Engineer: The target is a P2-like phage integrase from Gammaproteobacteria, possibly just one domain of it. The site is a largely helical surface bordered by loops.

Target sequence: MLKSFDGDNLKVIKLCLATGARWEEAADLTSASVIKYKVTFNNTKNGKNRTVPISASLYKEVYKPEGGRLFLRVDYDFVRETLRAAIPALPVGQSVRVLRHTFASHFMMNGGNILTLQKILGHSNIQQTMTYAHFAPEHLQDAVRFNPLVQQSNIVAC

Starting minibinder: GPRIRVVPPSNDPEIQRAIRYLRERAARGEPPRWLGLYDPRKSVLRLLEIDDDGRIRITEIDLS

Predicted starting complex, target first:
């Protein structure tokens, strides 16, 4: 029988795509971590938290007013196997990390700030984030446009 | 199961930019050999990979 990404599996996938969270960070969320309109992820290894905004639509999908764990019927092995089958070249143990990498690539391709991405992903070392820097749009020509020798009517406030 | 299909590369600018990135990394012998893109209008996760011959494979996973 074919299984589909639905229910709690799909909600966790959407959270990872929307926030860059690792699978376990999203799958283990409780209602206390979801406040209008943001999610707080806890790193149990070092105790650091980070809060990532989410859309009102996604908030409504995951908000659980009765409390407790948000996702009770998560099947990690099914999601991992499905993603591995879709990309055979994925390194062992990296299958669900594709969701986090997808977020990060989109963030940078759309002109996102690398230091902001570091905070969103919870990277303690910027070098972990620098692998995404290559996606950034080229902005070097801005030096020609925005230098102080350009005579414009604009007033620079100090 | 989720609707999964292999699709040909398109001329979508984000897809073409991702293909160039993978090819540049592969030419230097450097990771990554894959990346993901998400199309929110179609609710499709696109997984791009480059093989040892430099060929691009695009797999779409429908999340709708």
């Amino acid at each position: 029988m074919l299984k589909s990404f639905d229910g709690d599996n799909l909600k966790v996938i959407k959270l990872c795509l929307a926030t860059g969270a690792r699978w376990e960070e999203a799958a283990d969320l409780t209602s206390a971590s979801v406040i209008k309109y943001k999610v707080t992820f806890n790193n149990t290894k070092n105790g650091k938290n980070r809060t990532v905004p989410i859309s009102a639509s996604l908030y409504k999908e995951v908000y659980k007013p009765e409390g407790g764990r948000l996702f009770l019927r998560v099947d990690y092995d099914f999601v991992r196997e499905t993603l591995r089958a879709a990309i055979p070249a994925l390194p062992v143990g990296q299958s669900v990390r594709v969701l986090r990498h997808t977020f990060a690539s989109h963030f940078m391709m759309n002109g996102g700030n690398i230091l902001t991405l570091q905070k969103i992903l919870g990277h303690s070392n910027i070098q972990q984030t620098m692998t995404y820097a290559h996606f950034a749009p080229e902005h070097l020509q801005d030096a020609v446009r925005f230098n102080p020798l350009v005579q414009q009517s604009n007033i620079v406030a100090c | 199961g989720p609707r999964i299909r292999v699709v040909p590369p398109s001329n979508d600018p984000e897809i073409q930019r991702a293909i160039r990135y993978l090819r540049e990394r592969a030419a230097r012998g450097e990771p990554p050999r894959w990346l993901g893109l998400y199309d929110p209008r179609k609710s499709v996760l696109r997984l791009l990979e480059i093989d040892d011959d430099g060929r691009i494979r695009i797999t779409e996973i429908d999340l709708s």

How do they meet?

Analyst: The binder's first helix lies against target Met109, His134 and Phe135, while its strands cover a stretch including Phe5, Leu17, Ile87, Val98 and His106. All structures and binding effects here are computed predictions, not experimental measurements.

Engineer: What does Glu14Tyr do in the binder's first helix?

Analyst: It is predicted to be beneficial. The glutamate packs against target Met109. Tyrosine keeps that contact, reaches His106 and hydrogen-bonds to Asn110, so a ring with a polar tip seems to suit this mixed surface. This variant becomes the incumbent, the best design so far.

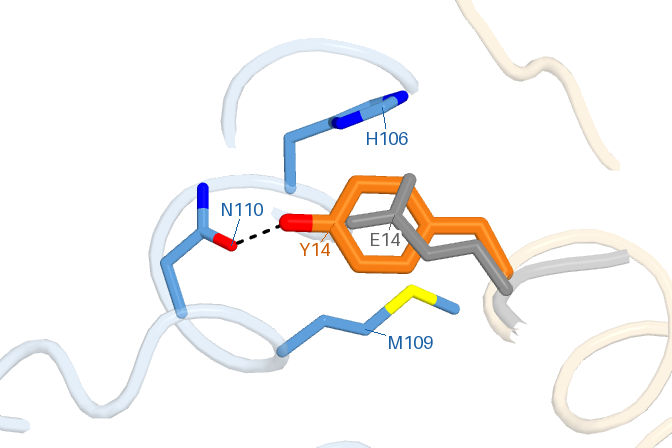
Glu14Tyr beside target His106, Met109 and Asn110, with the old side chain gray, the new one orange and target residues blue. Here and below, any dashes link polar atoms that lie close in one sampled model; some don't hold up in repeat predictions, and the text doesn't count them.

Engineer: And Tyr38Val, in the second strand?

Analyst: The prediction is deleterious. Like tyrosine, valine touches target Leu17 and bonds to His106 through its backbone. Binder Leu63 loses target Phe5, but the local contacts do not explain the setback.

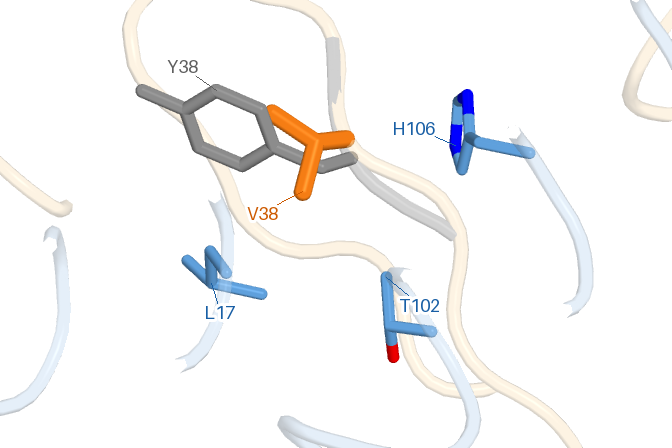
Tyr38Val with target Leu17, Thr102 and His106.

Engineer: What about Tyr14Leu + Gly36Gln?

Analyst: The pair is predicted to be strongly deleterious, and the binder has no reliable placement. Leucine cannot make the tyrosine's hydrogen bond to target Asn110. Glutamine adds bulk where the second-strand glycine's backbone bonds to target Thr102. Either could be responsible.

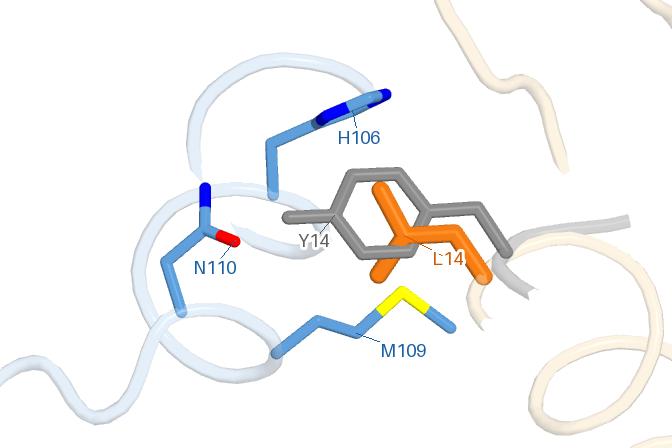
Tyr14Leu with target His106, Met109 and Asn110.

Engineer: How does Leu37Val fare in the second strand?

Analyst: On this incumbent, it is predicted to be deleterious. Leucine rests against target His106 and Met109, whereas the shorter valine only grazes Thr102 and His106. The lost packing may matter in this setting.

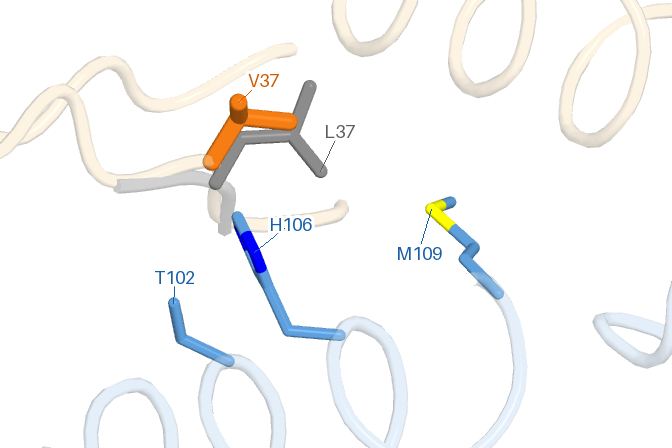
Leu37Val near target Thr102, His106 and Met109.

Engineer: What happens with Leu47Ile, in the third strand?

Analyst: A deleterious effect is predicted. Leucine spans target Ile87 and Val98, but isoleucine holds only Ile87. Branching closer to the backbone probably fits this hydrophobic patch less well.

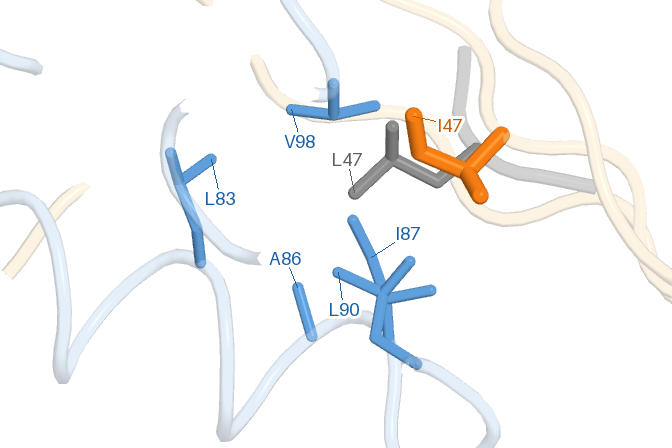
Leu47Ile among target Leu83, Ala86, Ile87, Leu90 and Val98.

Engineer: And Arg17Phe + Gly36Asp?

Analyst: Together they are predicted to be severely deleterious, leaving the binding arrangement uncertain. Phenylalanine cannot reproduce the helix arginine's hydrogen bonds to the backbone of target Met109 and Phe135. Aspartate brings charge and bulk to the glycine's close approach to target Thr102. This variant cannot separate those effects.

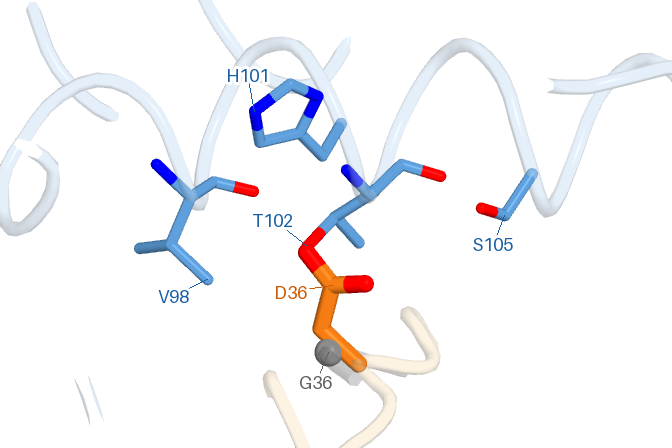
Gly36Asp near target Val98, His101, Thr102 and Ser105.

Engineer: What does Tyr38Leu give?

Analyst: It is predicted to be highly deleterious. Tyrosine's contact with target Leu17 and its backbone bond to His106 both disappear, and leucine merely brushes His106. Valine keeps both and suffers less, suggesting that the strand's positioning matters more than hydrophobicity alone.

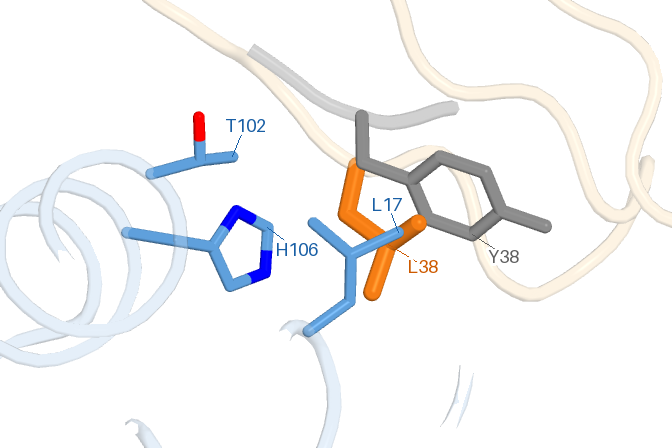
Tyr38Leu with target Leu17, Thr102 and His106.

Engineer: How about Tyr38Val + Leu45Trp?

Analyst: This combination is predicted to be beneficial and becomes the incumbent. In the third strand, Leu45 packs only against target Thr102. Tryptophan reaches Ile13, Leu17, Leu83, Val98 and Leu99 and hydrogen-bonds to Thr102, while binder Val38 preserves the backbone bond to His106. Since Tyr38Val alone is unfavorable, the gain likely comes from tryptophan filling a hydrophobic pocket, though it may depend on the smaller neighbor.

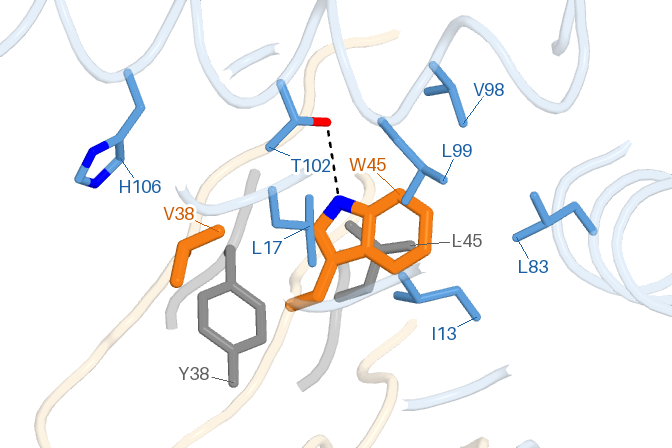
Tyr38Val + Leu45Trp with target Ile13, Leu17, Leu83, Val98, Leu99, Thr102 and His106.

Engineer: What comes of Trp34Phe + Ile61Leu?

Analyst: The predicted effect is deleterious. In the second strand, phenylalanine retains target Leu90, Pro91 and Val98 but gives up tryptophan's contact with His101. In the fourth, leucine meets target Phe5 as isoleucine does. The smaller ring is a plausible cause, but neither replacement is isolated.

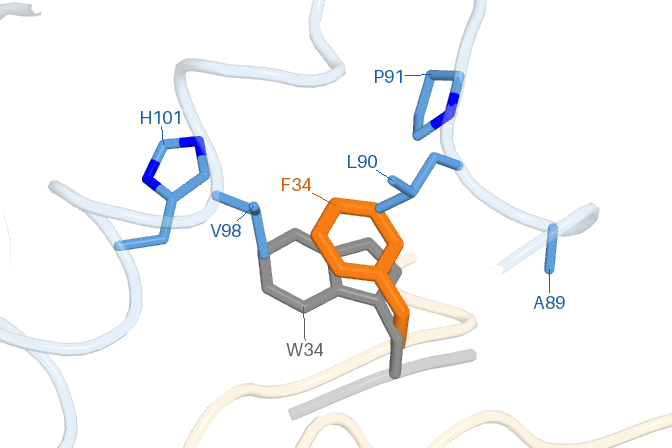
Trp34Phe with target Ala89, Leu90, Pro91, Val98 and His101.

Engineer: And Arg17Phe by itself?

Analyst: It is predicted to be beneficial, and it carries forward. Arginine's hydrogen bonds to the target backbone at Met109, Phe135 and Ala136 give way to ring packing against Met109 and Phe135. These exposed nonpolar side chains apparently favor an aromatic partner. That casts suspicion on Gly36Asp in the earlier pair, although the incumbent has since changed.

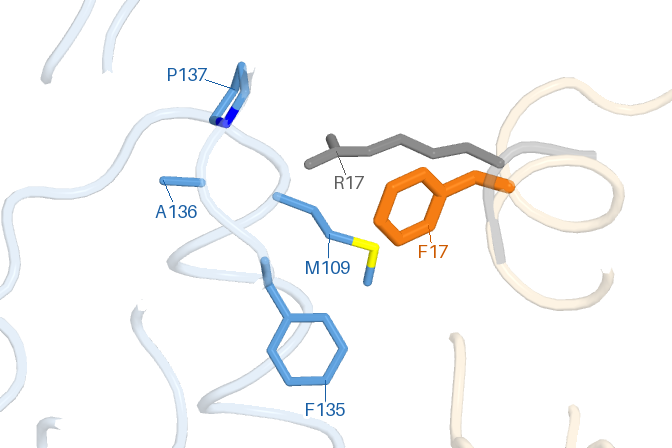
Arg17Phe beside target Met109, Phe135, Ala136 and Pro137.

Engineer: What about Glu49Gln, in the third strand?

Analyst: That replacement is predicted to be deleterious. Glutamine keeps glutamate's packing on target Ile87 and Ala89 and its bond to the Ala89 backbone, even adding one to Ala86. The negative charge may help, but these contacts do not account for the decline.

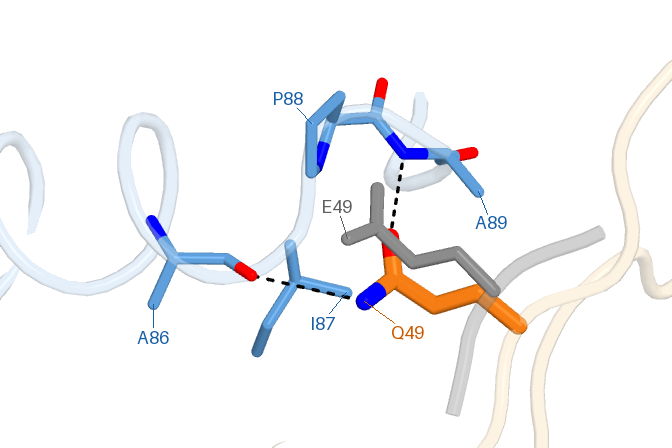
Glu49Gln with target Ala86, Ile87, Pro88 and Ala89.

Engineer: How does Tyr21Phe do in the first helix?

Analyst: It comes out as deleterious in the prediction, although phenylalanine keeps target Phe135 and adds His134. The tyrosine hydroxyl bonds to the target in some other variants, so it may be useful, but it makes no such bond in the incumbent.

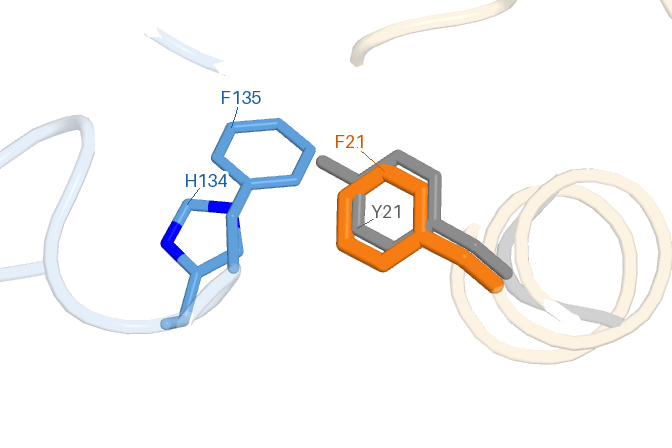
Tyr21Phe beside target His134 and Phe135.

Engineer: And Trp45Phe + Ile61Val?

Analyst: These are predicted to be deleterious together. Phenylalanine still touches target Leu17, Val98, Leu99 and Thr102, but loses Ile13, Leu83 and the hydrogen bond to Thr102. Binder Val61 stays on target Phe5. An underfilled pocket is a reasonable inference, though the valine may contribute.

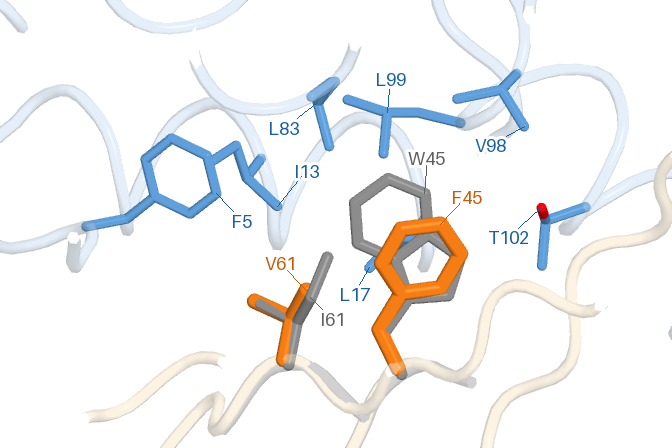
Trp45Phe + Ile61Val with target Phe5, Ile13, Leu17, Leu83, Val98, Leu99 and Thr102.

Engineer: What does Thr59Met do in the fourth strand?

Analyst: It is predicted to be neutral, so the incumbent stays. Methionine adds target Ala86 to threonine's contact with Ile87, without evident benefit.

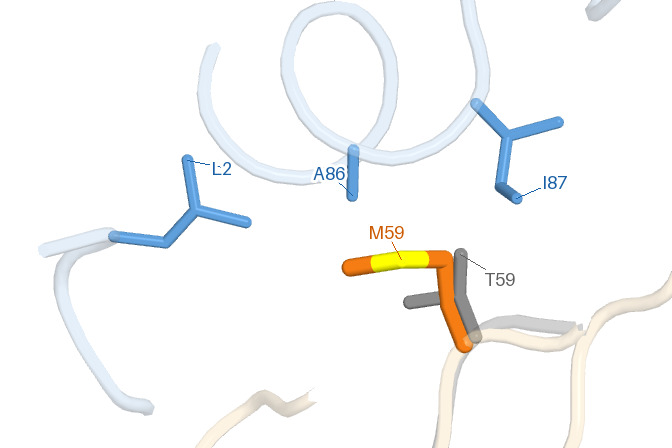
Thr59Met near target Leu2, Ala86 and Ile87.

Engineer: And Ile4Phe, in the first strand?

Analyst: The prediction is again neutral, and the replacement is not kept. Isoleucine only skims target Lys3, Ser4, Phe5, Thr82 and Ala86, while phenylalanine packs against them all. Closer contact at this edge seems to add little.

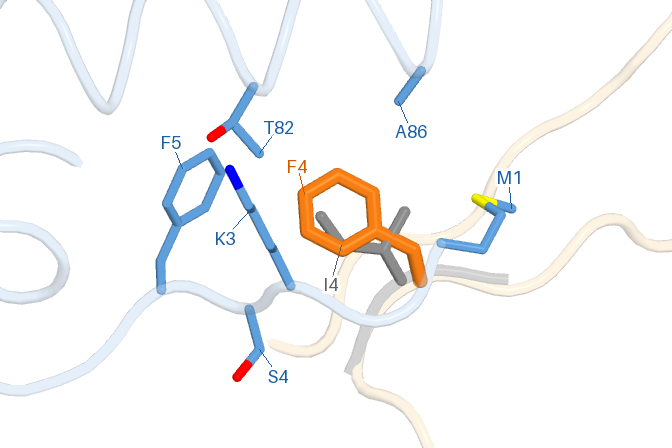
Ile4Phe with target Lys3, Ser4, Phe5, Thr82 and Ala86.

Engineer: What about Leu37Val on the present incumbent?

Analyst: Here it is predicted to be beneficial and is retained. Valine gives up leucine's contact with target Met109 but now packs against His106, and binder Trp34 gains target Ala89. The binder has acquired Phe17, Val38 and Trp45 since the earlier attempt, so the strand may sit differently. The contacts alone do not settle why the outcome reverses.

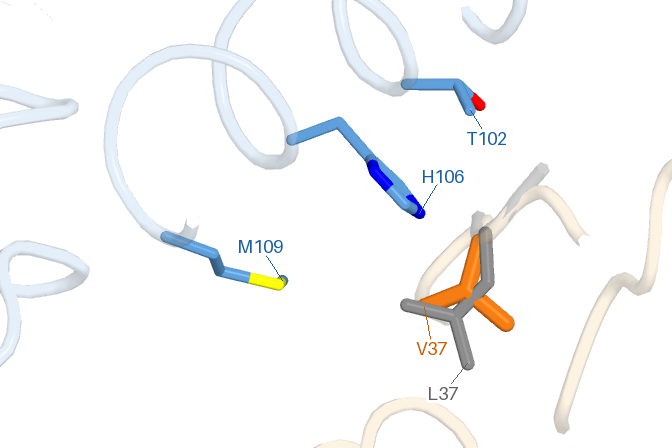
Leu37Val with target Thr102, His106 and Met109.

Engineer: How does Glu49Pro fare?

Analyst: A sharply deleterious effect is predicted. Proline still touches target Ile87 and Ala89 but loses the hydrogen bond to the Ala89 backbone. Like glutamine it lacks the charge, and with no backbone NH it may also distort the strand.

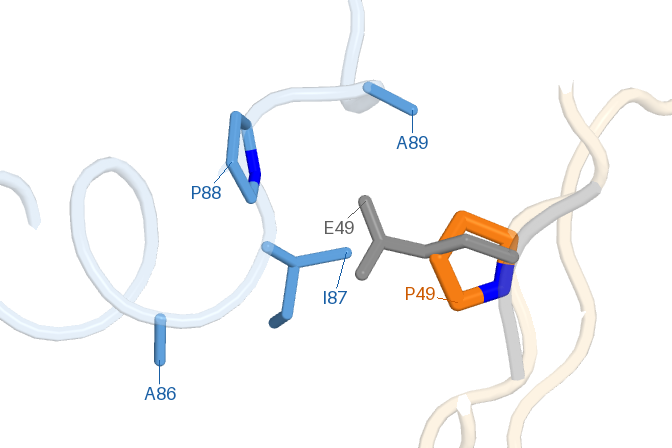
Glu49Pro beside target Ala86, Ile87, Pro88 and Ala89.

Engineer: And Trp34Tyr + Val38Tyr?

Analyst: The variant is predicted to be deleterious. Binder Tyr34 keeps target Ala89, Leu90, Pro91 and Val98 but misses His101. Binder Tyr38 touches target Leu17 while losing valine's packing and backbone bond to His106. Either loss could matter.

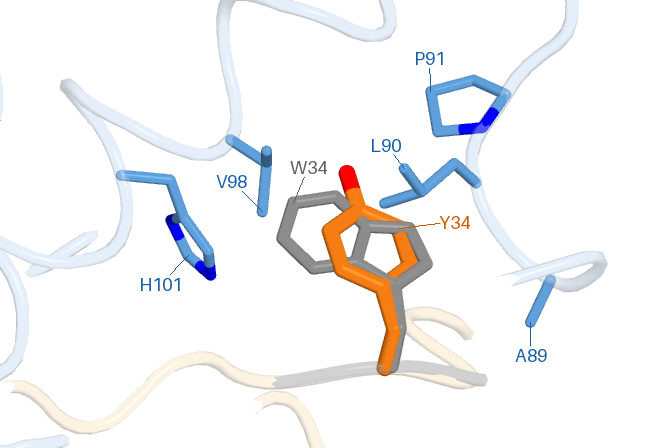
Trp34Tyr with target Ala89, Leu90, Pro91, Val98 and His101.

Engineer: Which design stands best overall?

Analyst: The one carrying Glu14Tyr + Arg17Phe + Leu37Val + Tyr38Val + Leu45Trp. It is predicted to be far better than the start, with a confidently modelled interface.

Final sequence: GPRIRVVPPSNDPYIQFAIRYLRERAARGEPPRWLGVVDPRKSVWRLLEIDDDGRIRITEIDLS

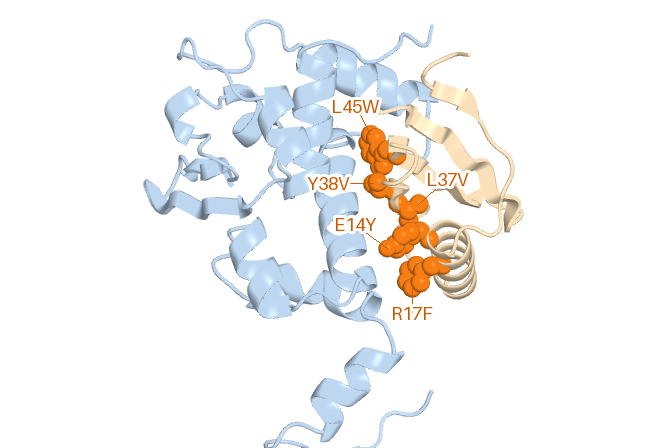
The whole final complex, with the target pale blue, the binder pale orange and side chains that differ from the start as orange spheres.

Engineer: So what does this target want from a binder?

Analyst: The predictions favor aromatics along the binder's helix: Tyr14 reaching target His106 and Asn110, Phe17 against Met109 and Phe135, and Tyr21 beside His134 and Phe135. On the strands, they favor Trp45 in the pocket around target Leu17, Leu83, Val98 and Leu99, with its hydrogen bond to Thr102. Binder Trp34 spans target Leu90 to His101, Leu47 bridges Ile87 and Val98, and Glu49 bonds to the Ala89 backbone. Compact valines at binder positions 37 and 38 suit target His106, but are favored only in designs that also carry Trp45.

The predictions argue most strongly against proline at binder position 49 and leucine at 38. Replacing binder Gly36 or shrinking either tryptophan also looks risky, though that evidence comes only from paired replacements. Extra bulk at binder positions 4 and 59 brings no predicted gain.